# Nanobody recognition of an archaeal HEPN domain-containing protein

The starting design was a nanobody (VHH) seated against a largely helical face of its target, a HEPN domain-containing protein from Archaea. All structures and outcomes described here were computed, not measured.

Target sequence: MTSIGEHKKKIKEHLEEIEDAIDEGIEKKPITIGFHCSACSIQFLELYLHVINKISIGKIVKHDWFKKPKPEQKKEPLIERKLNVNFSKKQEIYDLIYKIEEERNILMYGKPVKNQIKEILNNFLKLKETFFGLFKNENVKI

Starting nanobody: DVQLQESGGGLVQAGGSLRLSCAASGSTSGLRMLGWWRQAPGKEREFVARITRFSGPELADSVKGRFTISIDSAENTLALQMNRLKPEDTAVYYCFALTSELYWGQGTQVTVSS

This is the structural model for those sequences.
Amino acid sequence: MTSIGEHKKKIKEHLEEIEDAIDEGIEKKPITIGFHCSACSIQFLELYLHVINKISIGKIVKHDWFKKPKPEQKKEPLIERKLNVNFSKKQEIYDLIYKIEEERNILMYGKPVKNQIKEILNNFLKLKETFFGLFKNENVKI
Amino acid sequence: DVQLQESGGGLVQAGGSLRLSCAASGSTSGLRMLGWWRQAPGKEREFVARITRFSGPELADSVKGRFTISIDSAENTLALQMNRLKPEDTAVYYCFALTSELYWGQGTQVTVSS
């Protein structure tokens, strides 16, 4: 099975869990929503970078690389130090993943309110829209 | 499958208005987002406006205050009202729908003359 095929399988599983949690009521499983939105976002990025040959097969991207440095620490963001690549829509994608990671922590470890759950779902849908557009441009069907 | 059909494009002078429509038909269960992207000659396709299930309208910064996105009460038609049009709004405008897949319309040309 190719790395692309394994990414698609994982993405499908994450999407099914997110859709099921939405259908049950978004307040019922915030941990499930937070985990799968974060994990799926990383799978989208890994798949796209493989498709456009910007990372090798077997290279992984970790969700916790999306941690902004403190303003006083004049450092490159961790994701840029770990993964120095350029691609279409990069800033839009990274901005959404940063938001999803912060929202994930609230959902998984905090006491989320309904609007916070709506926010991660909205940001995840925007990310899905963006990646599905990019995948169509590369003739990749998810 | 979802089928999308755009209408309302055309030629307009700067400062003018157009209203684009997008009719969605087919398998629309699980529809999570509707919106518009555009592509100008020689440029990548760019986001214009969207409506998601979990939040109201969102517009790109370049069109905020000039464009409005809405869904007809019939739930089959997405609209984009474009006011105070500028030559840089010239593009092919594509309707999109997001379910388990991403569907695009064929596009409608908007040309804004100076």
């Amino acid at each position: 099975m190719t790395s692309i095929g394994e990414h698609k399988k994982k993405i499908k599983e994450h999407l099914e869990e997110i859709e099921d949690a939405i259908d049950e009521g978004i307040e019922k499983k915030p941990i499930t929503i937070g985990f799968h939105c974060s994990a799926c976002s990383i799978q989208f990025l890994e798949l796209y970078l493989h498709v456009i040959n910007k990372i090798s097969i077997g290279k992984i991207v970790k969700h916790d690389w999306f941690k902004k440095p403190k303003p006083e620490q004049k450092k490159e963001p961790l994701i840029e130090r770990k993964l120095n690549v350029n691609f279409s829509k990069k800033q839009e994608i990274y901005d959404l993943i940063y938001k999803i990671e912060e929202e994930r922590n609230i959902l998984m470890y905090g006491k989320p309110v309904k609007n916070q759950i709506k926010e991660i779902l909205n940001n995840f849908l925007k990310l899905k829209e963006t990646f599905f557009g990019l995948f169509k441009n590369e003739n990749v069907k998810i | 499958d979802v089928q999308l059909q755009e209408s309302g494009g055309g030629l307009v002078q700067a400062g003018g208005s157009l209203r684009l429509s997008c009719a969605a038909s087919g398998s629309t269960s699980g529809l999570r987002m509707l919106g518009w992207w555009r592509q100008a000659p020689g440029k990548e396709r760019e986001f214009v406006a969207r409506i998601t299930r979990f939040s109201g309208p969102e517009l790109a910064d370049s069109v905020k205050g000039r464009f409005t996105i809405s869904i007809d009460s019939a739930e089959n038609t997405l609209a984009l009202q474009m006011n105070r049009l500028k030559p840089e709004d010239t593009a092919v405008y594509y309707c999109f729908a997001l379910t388990s897949e991403l569907y695009w319309g064929q596009g409608t040309q908007v040309t804004v003359s100076s």

Numbering runs sequentially along each chain and follows no antibody scheme. The nanobody's R32, M33, F54 and L98, drawn from all three CDR loops, converged on the target's L125, with F54 also covering the target's I22, K118 and L121. Salt bridges surrounded this hydrophobic patch: R32 paired with the target's E19 and D23, R50 with its E129, and E58 with its K126. Framework residues, including W37 and W104, extended the contact surface.

## CDR2 and the edge of the hydrophobic patch

The first trial, T52L, replaced a threonine that hydrogen-bonded to the target's N122. It was predicted to be tolerated, but offered no gain and was not kept. Leucine packed against the target's N122 and K126, while F54 gained contact with the target's I26 and a backbone hydrogen bond to N122. These additions may have offset the lost bond.

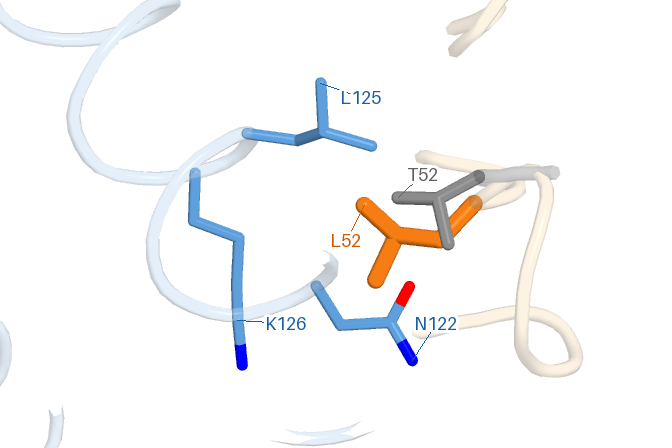
T52L, with the old side chain in gray, the new one in orange, and the target's N122, L125 and K126 in blue. In every panel, a dashed line is a polar contact in that particular model; the description keeps to bonds found in a majority of the models.

## CDR3 and the surface from L125 to F132

R32N+F96Y+L98N altered the arginine paired with the target's E19 and D23, the ring on its E129, and the leucine on its L125 and K128. The combination was predicted to be severely damaging. No reliable binding arrangement emerged. Lost charge pairing and hydrophobic cover were plausible causes, but could not be separated.

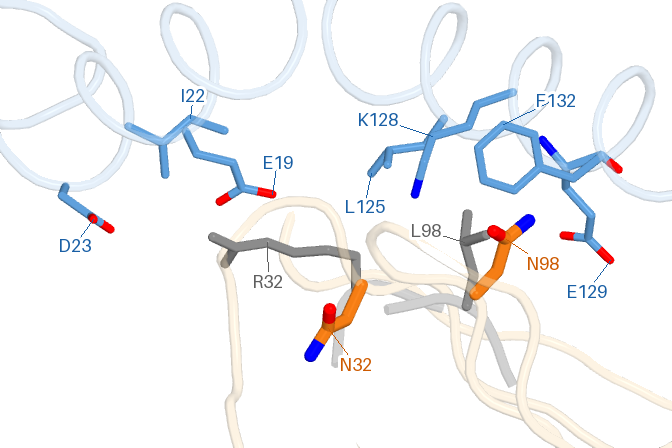
L98N and R32N near the target's E19, D23, L125 and K128.

L98Y+S100G+E101K changed the same leucine and two residues that only grazed the target around F132. It was expected to reduce affinity. Tyrosine retained the target's K128 but not L125, which R32 also left, and T52 lost its hydrogen bond. Despite new contacts elsewhere, poorer coverage of L125 may have been costly.

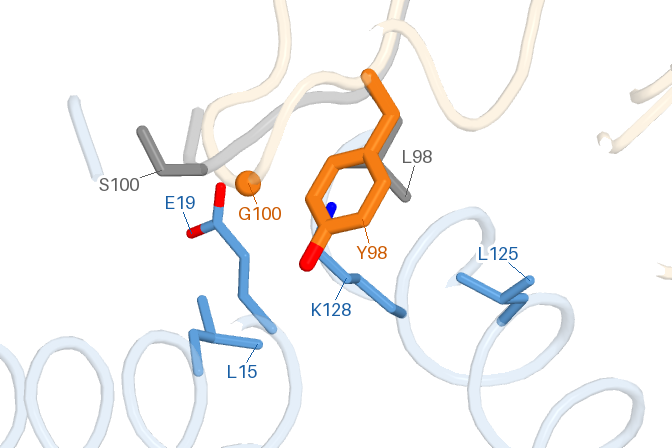
L98Y and S100G near the target's E19, L125 and K128, with the old binder superposed on the new pose.

L102T shortened a side chain resting on the target's F132. This replacement was predicted to be damaging. Threonine still touched F132, and the framework even gained contacts, so the contact pattern did not explain the decline.

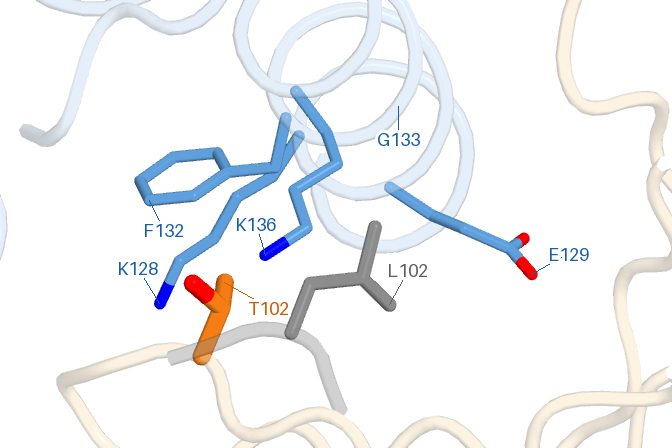
L102T beside the target's E129, F132 and K136.

E58M+L98I+L102Y replaced the salt-bridge partner of the target's K126 and the leucines lying on its L125, K128 and F132. Affinity was expected to fall sharply. The nanobody could not be placed with confidence, leaving it unclear whether the missing charge or the reshaped side chains mattered more.

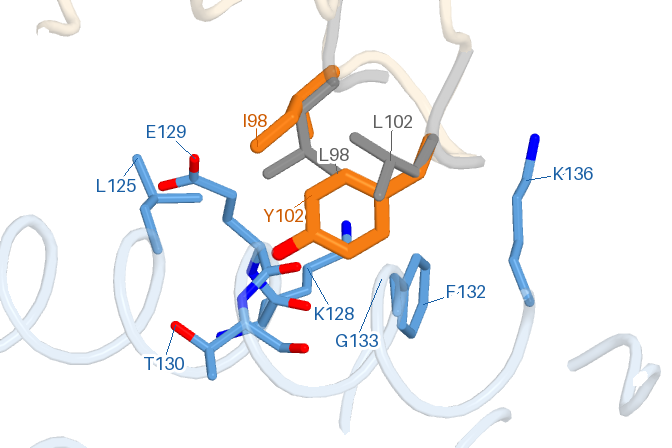
L102Y and L98I, superposed on the earlier pose, near the target's L125, K128 and F132.

L102S returned to the leucine on the target's F132. It was predicted to be tolerated and left the best design so far unchanged. Serine kept the contact, and L98 now reached F132 as well. A large hydrophobic residue thus seemed dispensable here, and threonine's difficulty may have come from its branching near the backbone.

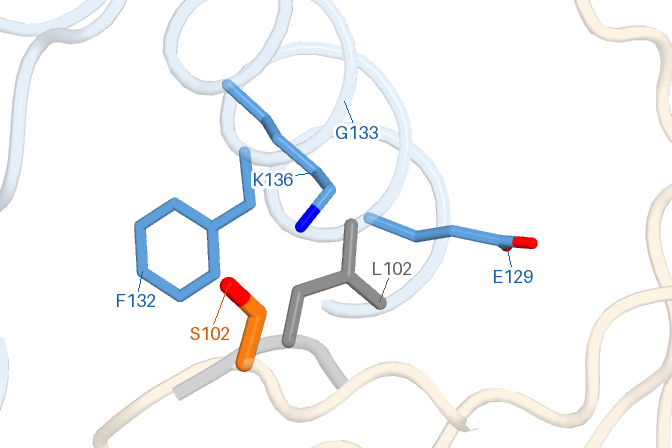
L102S beside the target's F132, G133 and K136.

L98E put a carboxylate where leucine had met the target's L125 and K128. It was predicted to be highly damaging, and no dependable pose was found. Although lysine offered an opposite charge, glutamate was probably ill suited to partial burial beside the target's L125 and acidic E129.

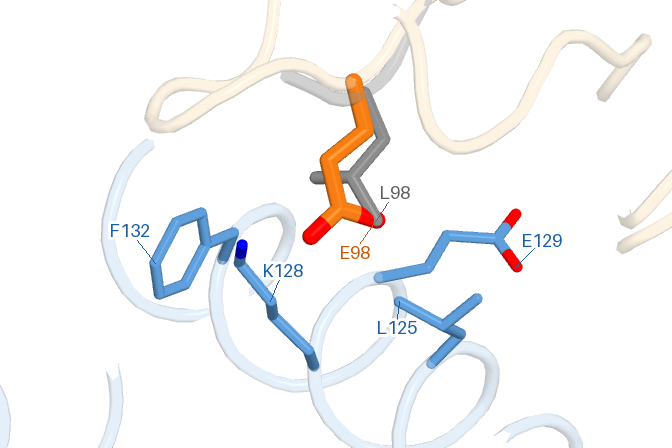
L98E, superposed on the earlier pose, among the target's L125, K128 and E129.

## CDR2 and its neighbours along the N122 helix

S55G removed a side chain that hydrogen-bonded to the target's N122. It was expected to enhance affinity, and the variant became the best design so far. Glycine hardly met N122, but F54 gained the target's I26 and L98 its F132. Glycine's small size or backbone freedom may have let the loop settle in a way worth more than the hydrogen bond.

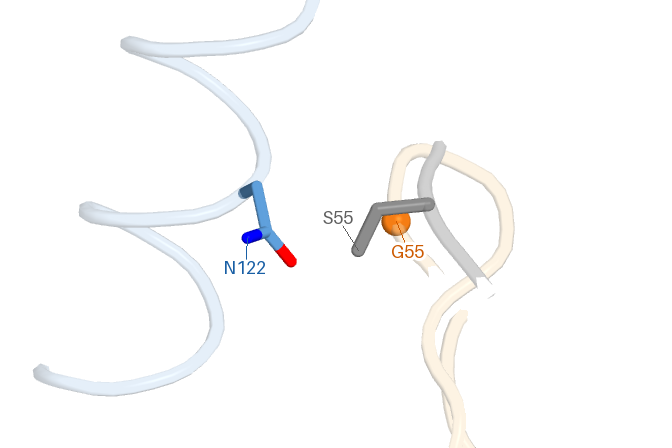
S55G beside the target's N122.

On this background, F54E+E58W+E101V changed the ring covering the hydrophobic patch, the glutamate paired with the target's K126, and a residue brushing its F132. The set was predicted to be very damaging. It yielded no convincing complex. Placing a charge on the patch was a likely liability, though this trial did not isolate it.

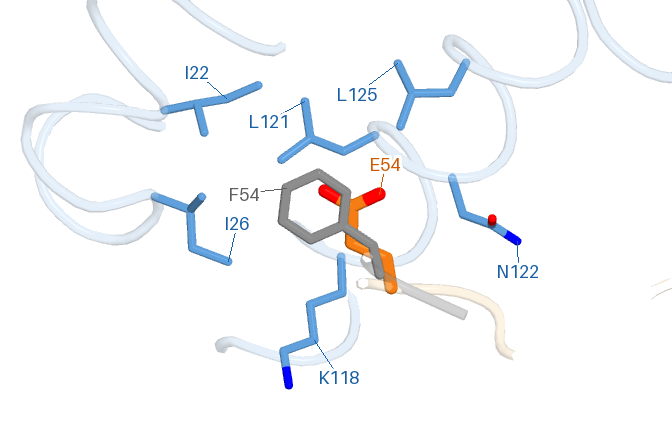
F54E, superposed on the earlier pose, facing the target's I22, I26, L121 and L125.

R50M+F96I+L102Y replaced an arginine salt-bridged to the target's E129, a ring packed against that same glutamate, and the leucine on its F132. A large reduction in affinity was predicted, and the pose was uncertain. Disturbing two partners of E129 may have been responsible, as may the bulk of tyrosine, which was never tried alone at 102.

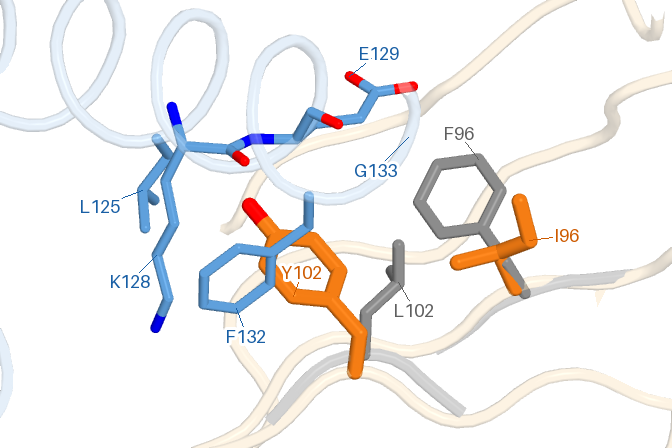
L102Y and F96I, superposed on the earlier pose, near the target's E129 and F132.

## The acidic rim and the adjoining patch

L31F+T52L+S100R involved a residue with no steady target contact, the threonine bonded to the target's N122, and a serine skimming its K128 and F132. The combination was predicted to be advantageous, and all three replacements were carried forward. R100 packed against the target's E19, formed a salt bridge with D23 and made a backbone hydrogen bond to K128. L52 lay on the target's N122 and K126, F31 remained unengaged, and W104 left the target's K136. Matching arginine to the acidic rim seemed the likeliest benefit, but its contribution was not tested separately.

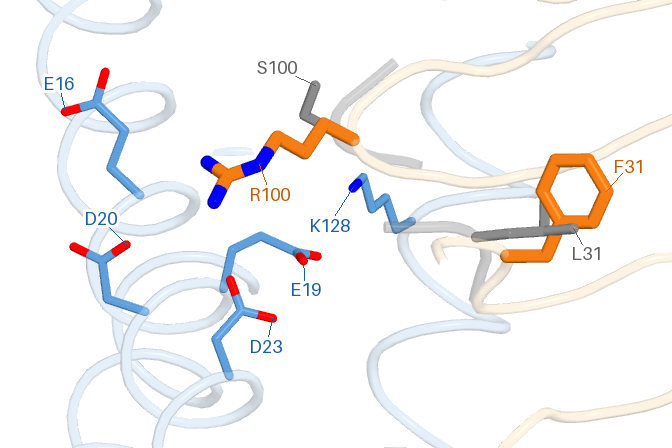
S100R and L31F, with the target's E19, D23 and K128.

G55A added a methyl group where glycine lightly touched the target's N122. It was expected to reduce affinity greatly. The contacts were essentially unchanged and gave no explanation. Since glycine outperformed both serine and alanine, the turn may have favored a backbone shape that side chains make difficult.

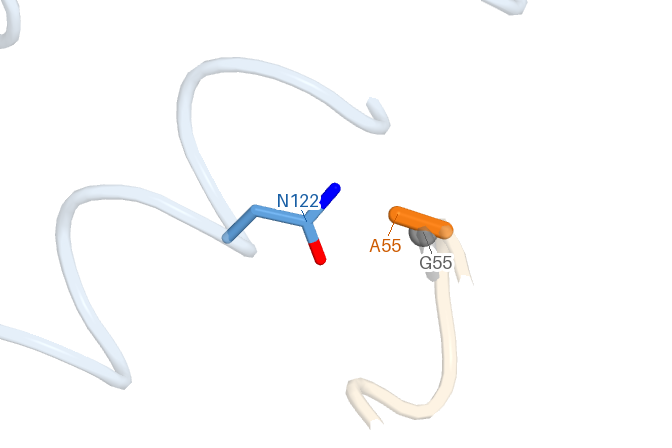
G55A next to the target's N122.

R32Y exchanged the arginine that paired with the target's E19 and D23 and packed on its I22 and L125. It was predicted to be advantageous and joined the best design so far. Tyrosine lay against E19, I22 and L125. Meanwhile, R100 formed a salt bridge with the target's E19 and reached its L15, and W104 regained its K136. With R100 serving the acidic rim, position 32 was perhaps better used for aromatic packing.

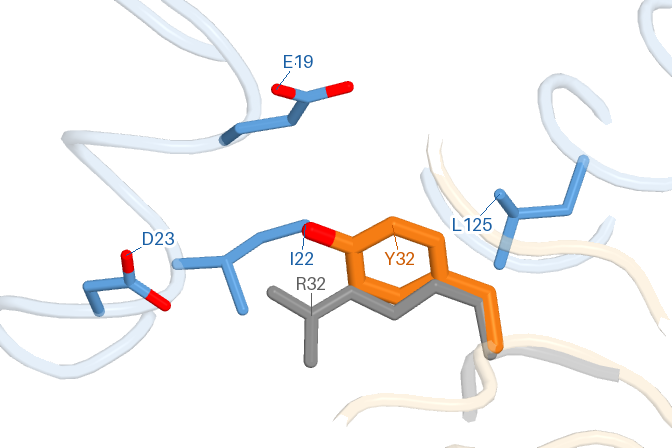
R32Y among the target's E19, I22, D23 and L125.

## CDR1 and CDR2 around L125

S29R+M33I+F54Y changed a serine without a steady partner, the methionine on the target's L125, K126 and E129, and the phenylalanine on the patch. The result was predicted to be strongly damaging. R29 gained a salt bridge to the target's D23, but I33 lacked the contact with K126 and Y54 the one with I22. Lost packing apparently outweighed the added charge pair.

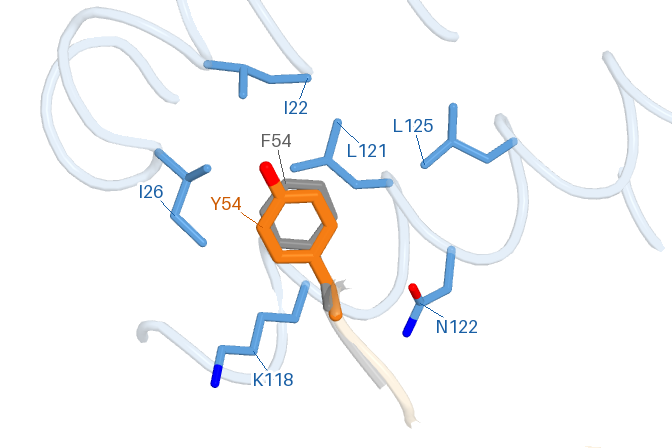
F54Y facing the target's I22, I26, L121 and L125.

F54Y alone added a hydroxyl to the ring lying on the target's I22, I26, K118, L121 and L125. It was expected to reduce affinity steeply, enough to account for the preceding result. Tyrosine kept the backbone hydrogen bond to the target's N122 but lost I22 and L125. The nonpolar site probably could not accommodate the hydroxyl without displacing the ring.

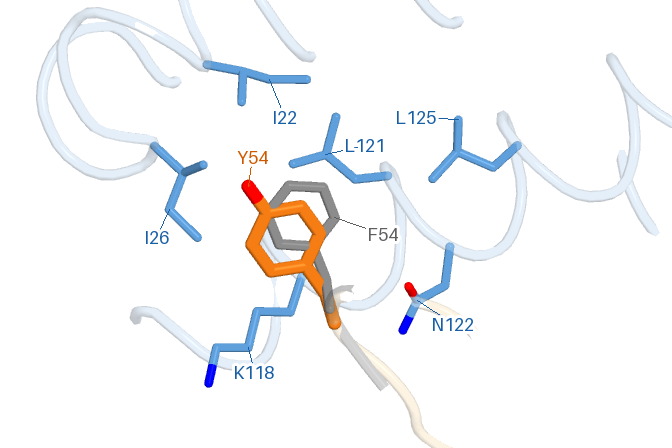
F54Y with the target's I22, K118, N122 and L125.

L52R+G55N+R100S replaced the leucine on the target's N122 and K126, the glycine near N122, and the arginine spanning its L15, E19 and K128. This set was predicted to be severely damaging, with no trustworthy pose. Each replacement carried a plausible cost: positive charge beside the target's K126, a side chain in the turn, or a lost salt bridge.

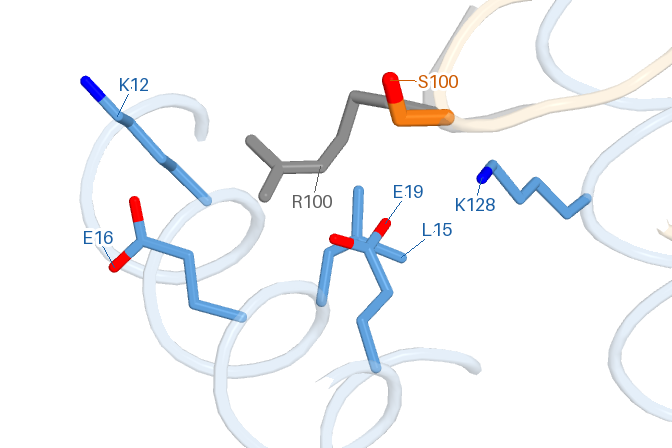
R100S, superposed on the earlier pose, near the target's L15, E19 and K128.

M33I, now by itself, introduced branching where methionine touched the target's L125, K126 and E129. It was predicted to be tolerated and was not adopted. Isoleucine held L125 and K126 but lost E129, while other contacts shifted both ways. Either hydrophobic side chain appeared able to cover L125.

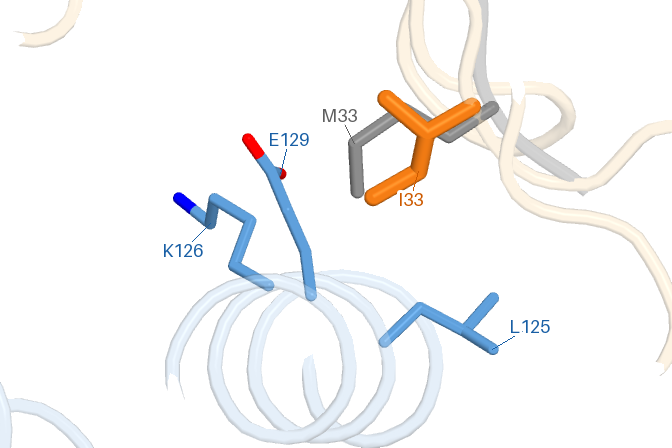
M33I against the target's L125, K126 and E129.

L34V trimmed a residue with no persistent target contact. Affinity was expected to stay about the same, and leucine was retained. Valine likewise stayed clear of the target. M33 lost the target's K126 and W104 its K136, seemingly at little cost.

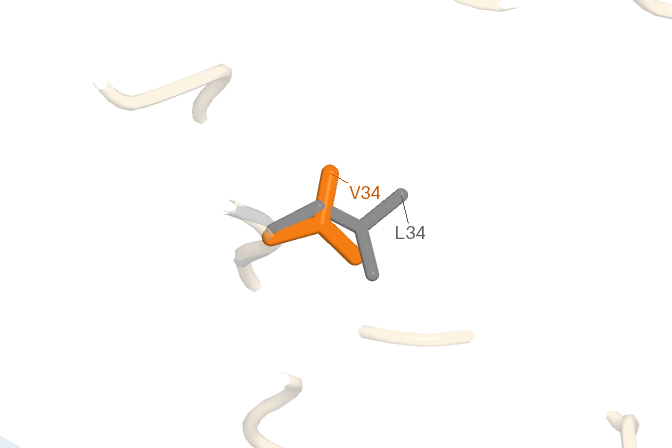
L34V, with no target residue close enough to be drawn.

## The interface as a whole

The best design overall carried L31F+R32Y+T52L+S55G+S100R. Its interface was modelled with confidence, and the replacements together were expected to enhance affinity greatly over the start.

Final nanobody: DVQLQESGGGLVQAGGSLRLSCAASGSTSGFYMLGWWRQAPGKEREFVARILRFGGPELADSVKGRFTISIDSAENTLALQMNRLKPEDTAVYYCFALTRELYWGQGTQVTVSS

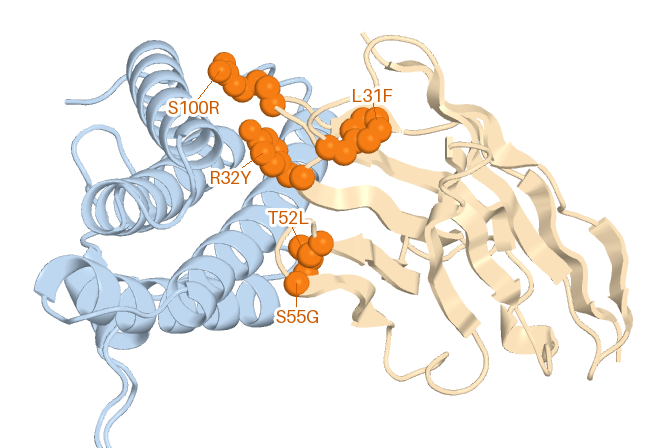
The final complex, with the target in pale blue, the nanobody in pale orange, and side chains differing from the start as orange spheres.

The predictions favored close nonpolar packing around the target's I22 and L125, supplied by phenylalanine at binder position 54, leucine at 98, tyrosine at 32, and methionine or isoleucine at 33. They also favored glycine at 55, despite its minimal contact. At the edges, the preferred design paired R100 with the target's E19 and E58 with its K126, and placed W37 and F96 against its E129, although none of these was varied alone. Position 52 accepted threonine or leucine, and 102 accepted leucine or serine.

The clearest things to avoid were a hydroxyl on the ring at 54, even a small side chain at 55, a negative charge at 98, and threonine at 102. Against this target, the predictions allowed a hydrogen bond or salt bridge to be traded for packing, provided the hydrophobic patch stayed covered.